# An antibody Fv against a response regulatory domain

The binder covers a largely helical face of a bacterial response regulatory domain-containing protein. One helix offers small and nonpolar side chains, a second lies beside it, and arginines line the rim. Every structure and binding change here is a computational prediction, not an experimental observation.

Target sequence: MRIQRILIVDDSLVIRDVLREFLRGRYEIDTAANASQALAAFARRSPDLILLDIRMPGVDGLSLLRSFRDTGMQVPIFVMTGYASLEVARDALDSGATAYLPKPFDLRHLDRLIADALGTAEVQPTA

Starting design: VH: QVQLQQSGAELVRPGTSVKISCKASGYTSTFGLFGWVKQRPGHGLEWIGDIITAFNVANYNEKFKGKATLTADTSSSTAYMQLSSLTSEDSAVYFCATPDDDLVYWGQGTTLTVSS VL: DIQMTQSSSSFSVSLGDRTTITCKASEDIQDFLAWFQQKPGNAPRLLISGAKNLDTGVPSRFSGSGSGKDYTLSITSLQTEDVATYYCQQDYDFDLTFGGGTKLEIK

Predicted structure:
Amino acid sequence: MRIQRILIVDDSLVIRDVLREFLRGRYEIDTAANASQALAAFARRSPDLILLDIRMPGVDGLSLLRSFRDTGMQVPIFVMTGYASLEVARDALDSGATAYLPKPFDLRHLDRLIADALGTAEVQPTA
Amino acid sequence: QVQLQQSGAELVRPGTSVKISCKASGYTSTFGLFGWVKQRPGHGLEWIGDIITAFNVANYNEKFKGKATLTADTSSSTAYMQLSSLTSEDSAVYFCATPDDDLVYWGQGTTLTVSS
Amino acid sequence: DIQMTQSSSSFSVSLGDRTTITCKASEDIQDFLAWFQQKPGNAPRLLISGAKNLDTGVPSRFSGSGSGKDYTLSITSLQTEDVATYYCQQDYDFDLTFGGGTKLEIK
């Protein structure tokens, strides 16, 4: 089975770097800083899962989520949100998001959520 | 089989504009991504930008903002690039490509000559 | 932007020999690297994607290797039709960049 791909959409370089470094050993990681980059990245290499920040400058992340779903695609989309965005996160789940990830995230919990959504084995902390 | 057919060579005067077309046949993509690349002798290949036709959204290399404008006609599977305020530095071969889902198809190239 | 460096701009190589072309990225690009062949007057042709994956219809004498920042295109048993310029290209980051190209010529 080929290595699975994750697209990370977040305007924060720090968030993109942390997530990429944590996940790169198990997945191929694409990143995008905004909605137009996310659409192009998706078209170039179809991801198996998307991590989406719904608060990006100049772009409504919910509109991007709806755009993905309006094409009929079933790729899992995890919405990332700040603590003050609980109502927006609920609206994202109602709009077809698979789950949400409050910031700051527990990376071990993220790893399990991704594995469950993709049907892959969890990382084992052994030699 | 995907094929990209570009418009023919152009010989134009400085300060004018030109519009280059790239028509796809056999292309089935949810989003419709068309990229554009410039090639001058001694400068290699430069990415200009891309357009996602399903959403009419373009991304540009900062170097080409204000020089290139990307548009598309989804009904005819045709992407367009307009180059404005032409100078001799714009003389090049321009390629369209569709790097879609790890597949890469290229047009035949359009030679642009900007001559006084 | 991720800079892609091909240190040699040209080689002269004998028919039948093995040759290698190198490409160095300014940062780890996790095998998001393609190799293209371009003959004069033609569009580039994809040879290798994902650093190592030979594209359909490309002769098996071509192979790719490397990881991290350092990548290599190998051609065994060089043929006359292999005279071309070879470009590496990264698509790890959104801002796609190409190497400067390496031209192969026959001695």

Each chain is numbered sequentially, without an antibody numbering scheme. Binder residues are marked heavy-chain or light-chain, and all others are the target's.

## The heavy chain on the helices

Q: If we introduce heavy-chain N59D, should we expect the binder to improve?

A: No, expect a steep decline. The asparagine rests against S36 and hydrogen bonds to its side chain and backbone. With aspartate, no reliable binding arrangement emerges. Aspartate is similar in size but charged and unable to donate hydrogen bonds, so the neutral amide probably matters.

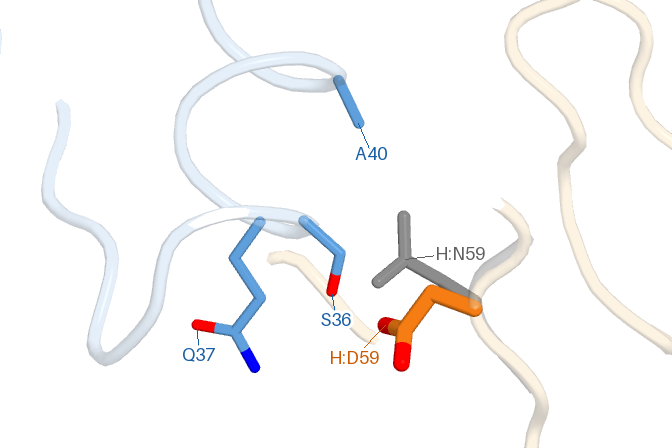
Heavy-chain N59D near S36, Q37 and A40, with the old side chain gray, the new one orange and target residues blue. In every panel, a dashed line is a polar contact in that particular model; the text follows the consensus of the predictions, so the two can differ.

Q: Which direction does predicted binding move with heavy-chain F31G and F55M?

A: Sharply downward. Heavy-chain F31 lies against F42, A43, F68 and T71, while heavy-chain F55 covers L39 and S67. The variant has no dependable placement. Losing both rings plausibly strips the cover from this mostly nonpolar patch, though their shares cannot be separated.

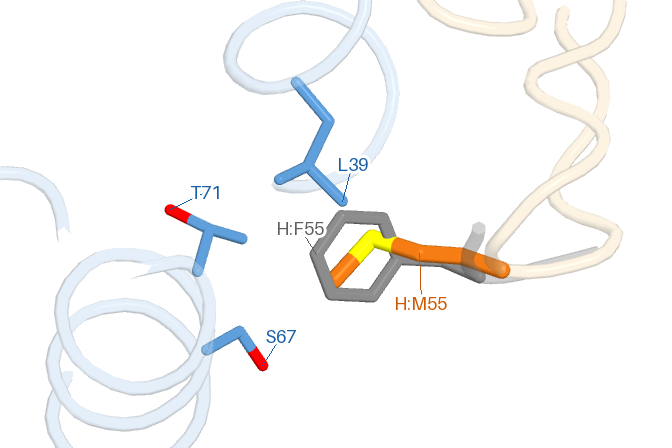
Heavy-chain F55M with L39, S67 and T71.

Q: Do heavy-chain I52F and light-chain D28G make this a better binder?

A: No, a much worse one is predicted. The isoleucine fits against L39 and A40, and the aspartate forms a salt bridge with R24. Afterward, the binding arrangement is uncertain. The ring may crowd the helix, and glycine cannot pair with arginine; either could contribute.

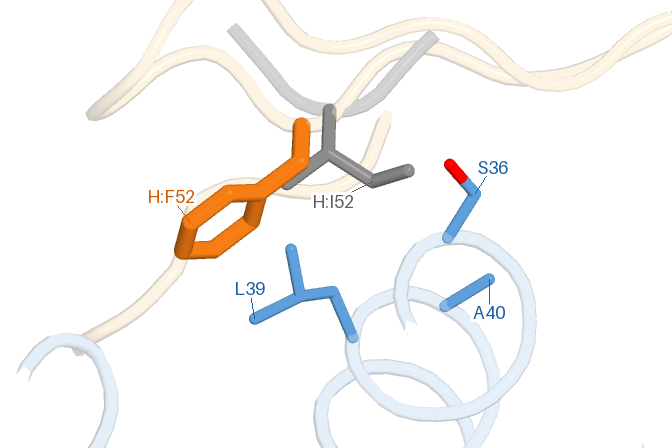
Heavy-chain I52F with S36, L39 and A40.

## Around the arginines and the central helix

Q: Would you expect heavy-chain D100R and light-chain D91S to destabilise the complex?

A: No, the complex is predicted to be stabilised. Heavy-chain position 100 only grazes the target before and after. Light-chain S91 keeps the backbone hydrogen bond to R45 and trades the salt bridge for a hydrogen bond.

Light-chain Y92 and F94 gain backbone hydrogen bonds to R20 and R44, respectively, while heavy-chain D101 loses one with A43 and heavy-chain D102 loses its salt bridge with R5. The loops may settle more favorably, but neither replacement can be credited alone. Both are carried forward.

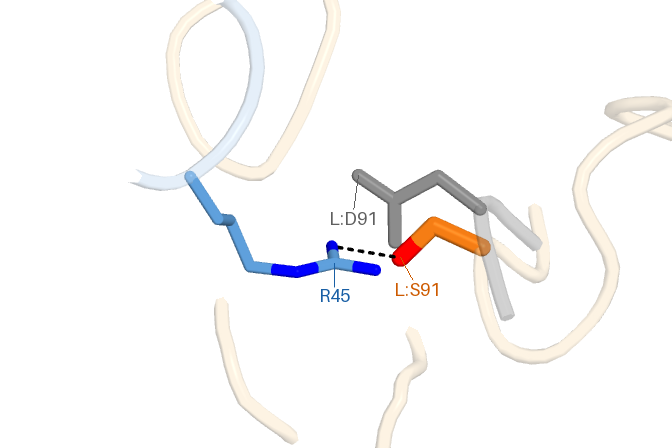
Light-chain D91S with R45.

Q: How would you characterise the impact of light-chain Y92L and F94L on the bound state?

A: It is predicted to be greatly destabilised relative to the best design so far. The tyrosine lies along R20 and hydrogen bonds to it; the phenylalanine contacts Q37, A40 and R44. The variant cannot be placed with confidence. Leucine remains nonpolar but lacks the flat face that suits arginine.

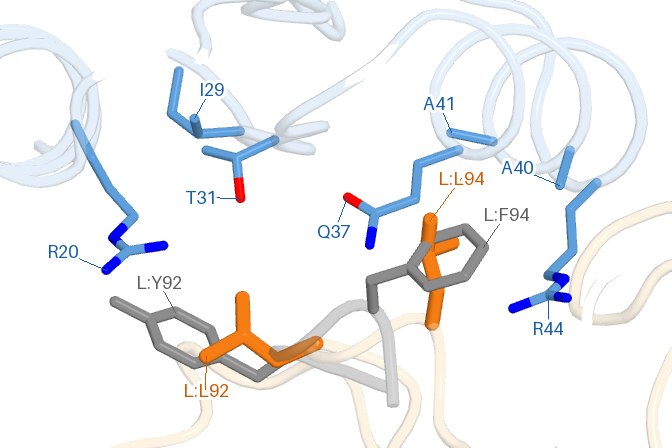
Light-chain F94L and Y92L with R20, Q37, A40, R44 and neighbors.

Q: If we introduce heavy-chain F55S and light-chain F94L, should we expect an improvement?

A: No, expect a large decline. The heavy-chain ring covers L39 and S67, and the light-chain ring covers Q37, A40 and R44. Without them, no convincing complex forms, perhaps because smaller side chains leave gaps. Light-chain F94L again has a partner, so its own cost is unknown.

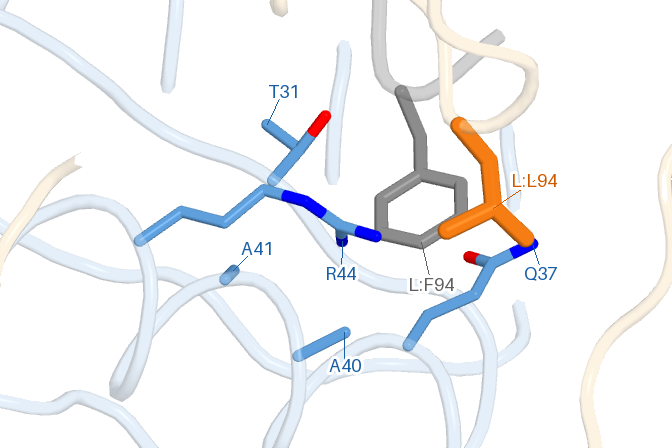
Light-chain F94L with Q37, A40, A41 and R44.

Q: Which way does predicted binding move with heavy-chain V57T and P99R?

A: Far downward. The valine touches S36 and the proline sits against R44, but the variant's contacts are unresolved. Threonine adds polarity at a packing site, while arginine removes proline's backbone constraint and brings positive charge toward R44. Any of these could be responsible.

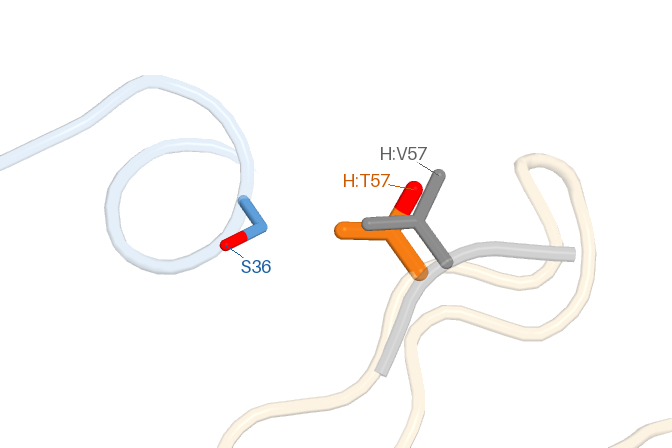
Heavy-chain V57T near S36, with the variant laid onto the earlier design's pose.

## Packing along L39 to R44

Q: Does heavy-chain I52V make this a better binder?

A: Yes, it is predicted to. Valine meets L39 and A40 just as isoleucine does, so the contacts alone do not explain the gain. One carbon fewer may ease a tight fit, consistent with the decline in the trial containing phenylalanine here. This becomes the best design so far.

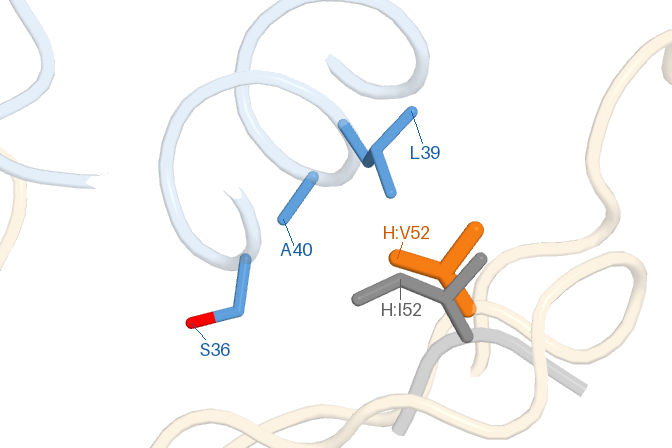
Heavy-chain I52V with S36, L39 and A40.

Q: Would you expect heavy-chain F31D and light-chain L96M to destabilise the complex?

A: Yes, the prediction is a less stable complex. Heavy-chain F31 now spans L39, F42, A43, F68 and T71, whereas aspartate holds no lasting contact. Methionine only brushes R44, where leucine sits firmly, and heavy-chain D101 loses a salt bridge with R5. Uncovering the nonpolar patch seems the likeliest cost, though the replacements are not tested apart.

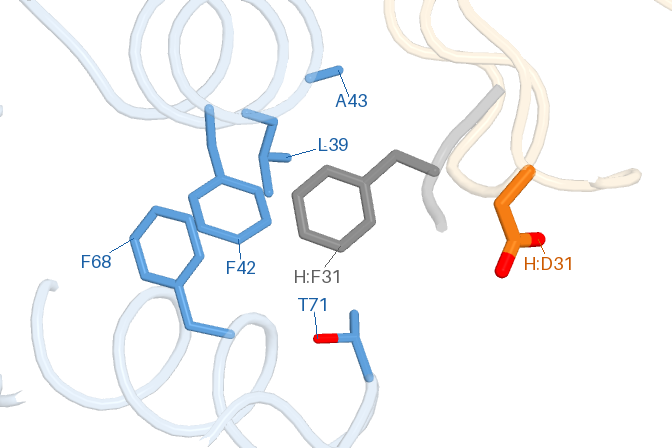
Heavy-chain F31D with L39, F42, A43, F68 and T71.

Q: What impact does heavy-chain P99L have on the bound state?

A: The model has it strongly destabilised. Leucine still touches R44, and heavy-chain D101 gains a salt bridge with R45. However, heavy-chain F31 leaves F68, and light-chain Y92 loses its backbone hydrogen bond to R20. These distant losses suggest that proline shapes its loop in a way that seats the whole binder.

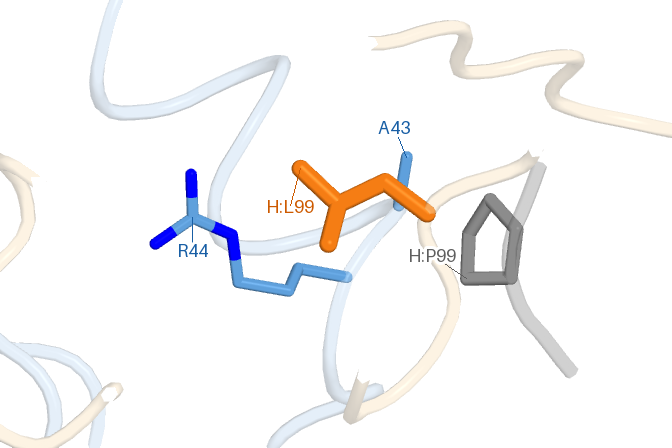
Heavy-chain P99L with A43 and R44.

## The light-chain edge

Q: If we introduce light-chain D93W, should we expect the binder to improve?

A: No, expect a large drop. The aspartate hardly reaches R44, whereas tryptophan lies against R16 and T31, and heavy-chain V57 picks up L39. Yet light-chain Y92 and F94 lose their backbone hydrogen bonds to R20 and R44. The bulky ring probably displaces its neighbors, costing more than it adds.

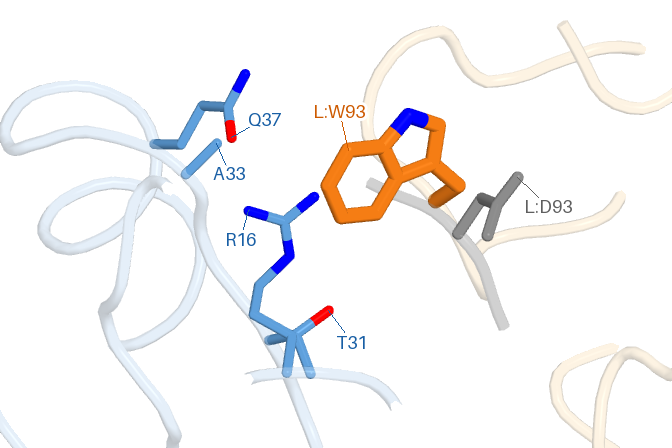
Light-chain D93W with R16, T31, A33 and Q37.

Q: Where does predicted binding go with light-chain Q30E and S91Y?

A: Nowhere; it stays about flat. Glutamate keeps glutamine's contact with R24 and adds a salt bridge. Tyrosine rests on R45 but gives up serine's hydrogen bonding to it. The effects may cancel, or both may be small. Neither replacement is kept.

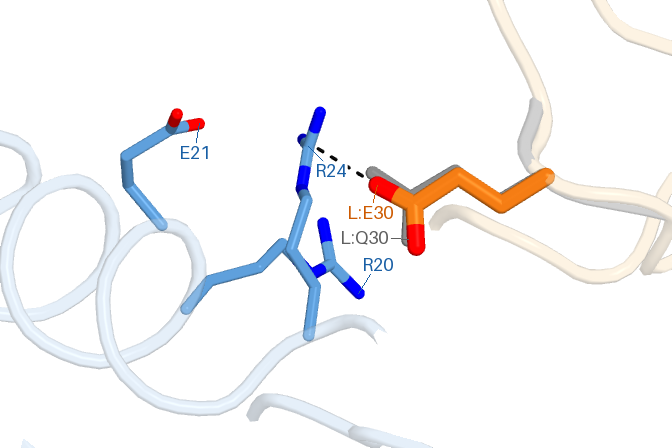
Light-chain Q30E with R20, E21 and R24.

Q: Do heavy-chain L33F and light-chain F32R make this a better binder?

A: Yes, according to the prediction. Heavy-chain F33 keeps leucine's contacts with A40 and A43 and also reaches R44. Light-chain R32 exchanges packing against E28 and R45 for a salt bridge with D30 and a hydrogen bond to the I29 backbone.

That arginine comes close to the like charges of R20 and R45. Heavy-chain D50 also loses its salt bridge with R44, and light-chain S91 its hydrogen bonding to R45. The new contacts apparently outweigh these costs, though the credit cannot be divided. Both replacements join the best design so far.

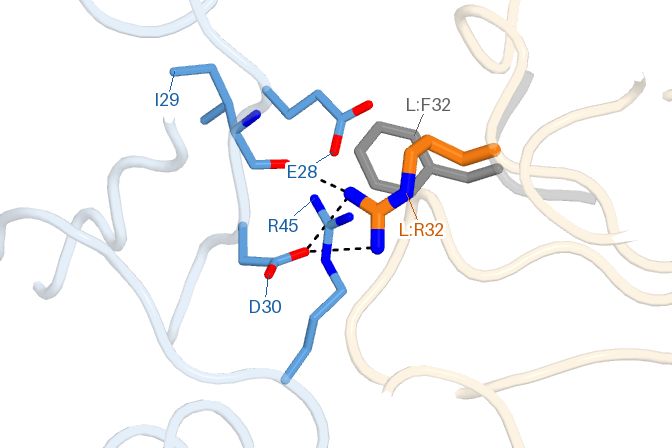
Light-chain F32R with E28, I29, D30 and R45.

Q: Would you expect light-chain Y92N and F94E to destabilise the complex?

A: Yes, it is predicted to be less stable. Asparagine keeps none of tyrosine's hold on R20. Glutamate retains Q37 but loses A40, A41 and the backbone hydrogen bond to R44. Heavy-chain N59 also lets go of Q37, and scattered gains, including light-chain Q30 against R20, do not compensate. As with the leucines, losing the rings is a plausible cause.

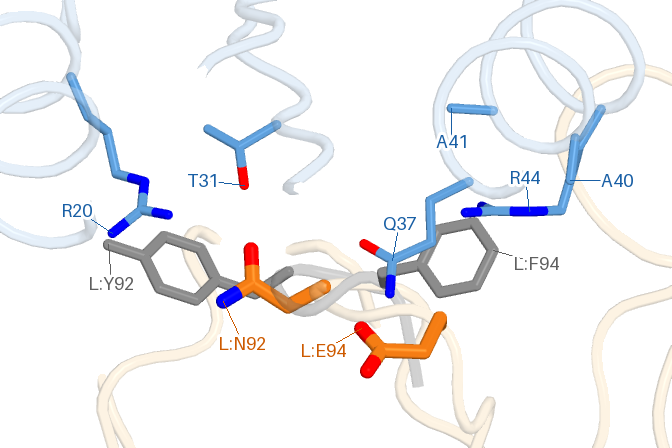
Light-chain F94E and Y92N with R20, Q37, A40, A41 and R44.

## The two ends of the central helix

Q: How would you characterise the impact of heavy-chain F55W and N59Y on the bound state?

A: It is predicted to be severely destabilised. The phenylalanine now fits against L39, S67 and T71, and the asparagine hydrogen bonds with S36 and Q37. No trustworthy arrangement is found for the variant. The larger rings may not fit, and tyrosine, like aspartate earlier, lacks the amide.

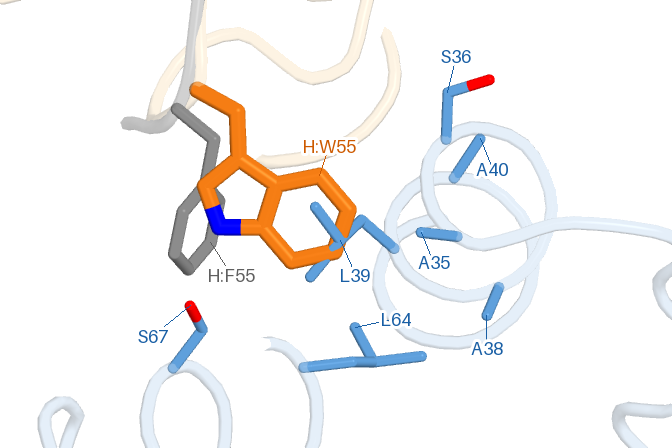
Heavy-chain F55W near S36, L39, L64 and S67, with the variant laid onto the earlier design's pose.

Q: If we introduce heavy-chain P99D and light-chain L96E, should we expect an improvement?

A: No, expect a decline. Both original residues lean on R44, and both acids form salt bridges with it. Despite new contacts with F42 and A43, heavy-chain F31 loses L39 and F68, and heavy-chain F55 loses S67. As with heavy-chain P99L, removing proline may shift the binder on the helices.

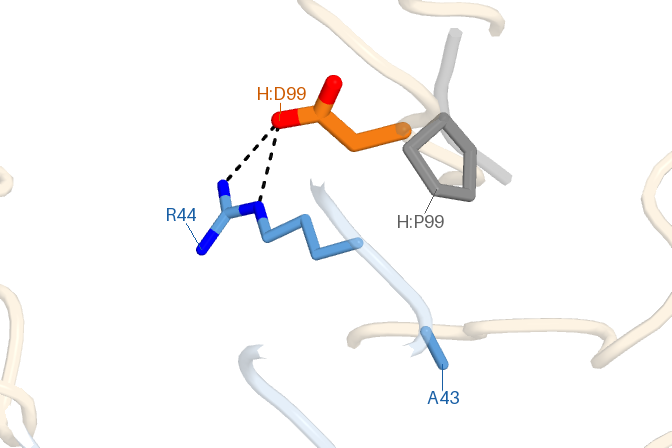
Heavy-chain P99D with A43 and R44.

## What this target wants

The best design overall carries heavy-chain L33F, I52V and D100R with light-chain F32R and D91S. It is predicted to bind far better than the start, with a confidently modelled interface.

Final design: VH: QVQLQQSGAELVRPGTSVKISCKASGYTSTFGFFGWVKQRPGHGLEWIGDIVTAFNVANYNEKFKGKATLTADTSSSTAYMQLSSLTSEDSAVYFCATPRDDLVYWGQGTTLTVSS VL: DIQMTQSSSSFSVSLGDRTTITCKASEDIQDRLAWFQQKPGNAPRLLISGAKNLDTGVPSRFSGSGSGKDYTLSITSLQTEDVATYYCQQSYDFDLTFGGGTKLEIK

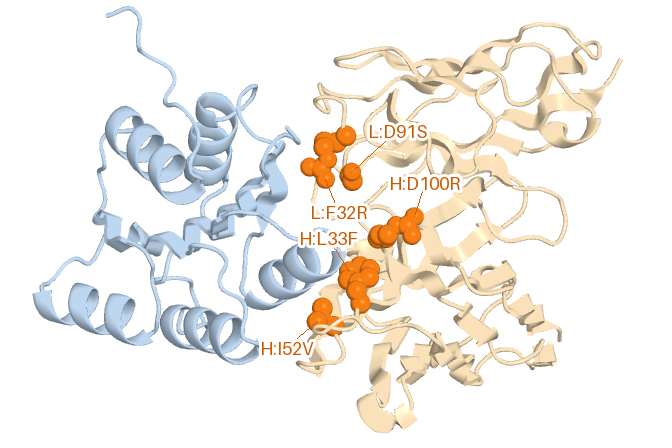
The final complex, with the target pale blue, the binder pale orange and side chains that differ from the start as orange spheres.

The predictions favor phenylalanines at heavy-chain 31, 33 and 55 over the patch formed by L39, A40, F42, A43, F68 and T71. They favor a compact valine at heavy-chain 52, a neutral amide at heavy-chain 59 for S36 and Q37, and proline at heavy-chain 99 beside R44.

On the other side, they favor aromatic light-chain Y92 against R20 and light-chain F94 against the central helix, with their backbone hydrogen bonds intact. Light-chain R32 pairs with D30, D28 of the same chain with R24, and heavy-chain D101 with R5. The evidence for the rings and charge pairs is less direct, since none is replaced alone.

The predictions argue against stripping the aromatic contacts, adding bulk at light-chain 93 or heavy-chain 52, and replacing heavy-chain N59 or P99. Although the rim is rich in arginine, they do not favor adding acids at the expense of packing or hydrogen bonds.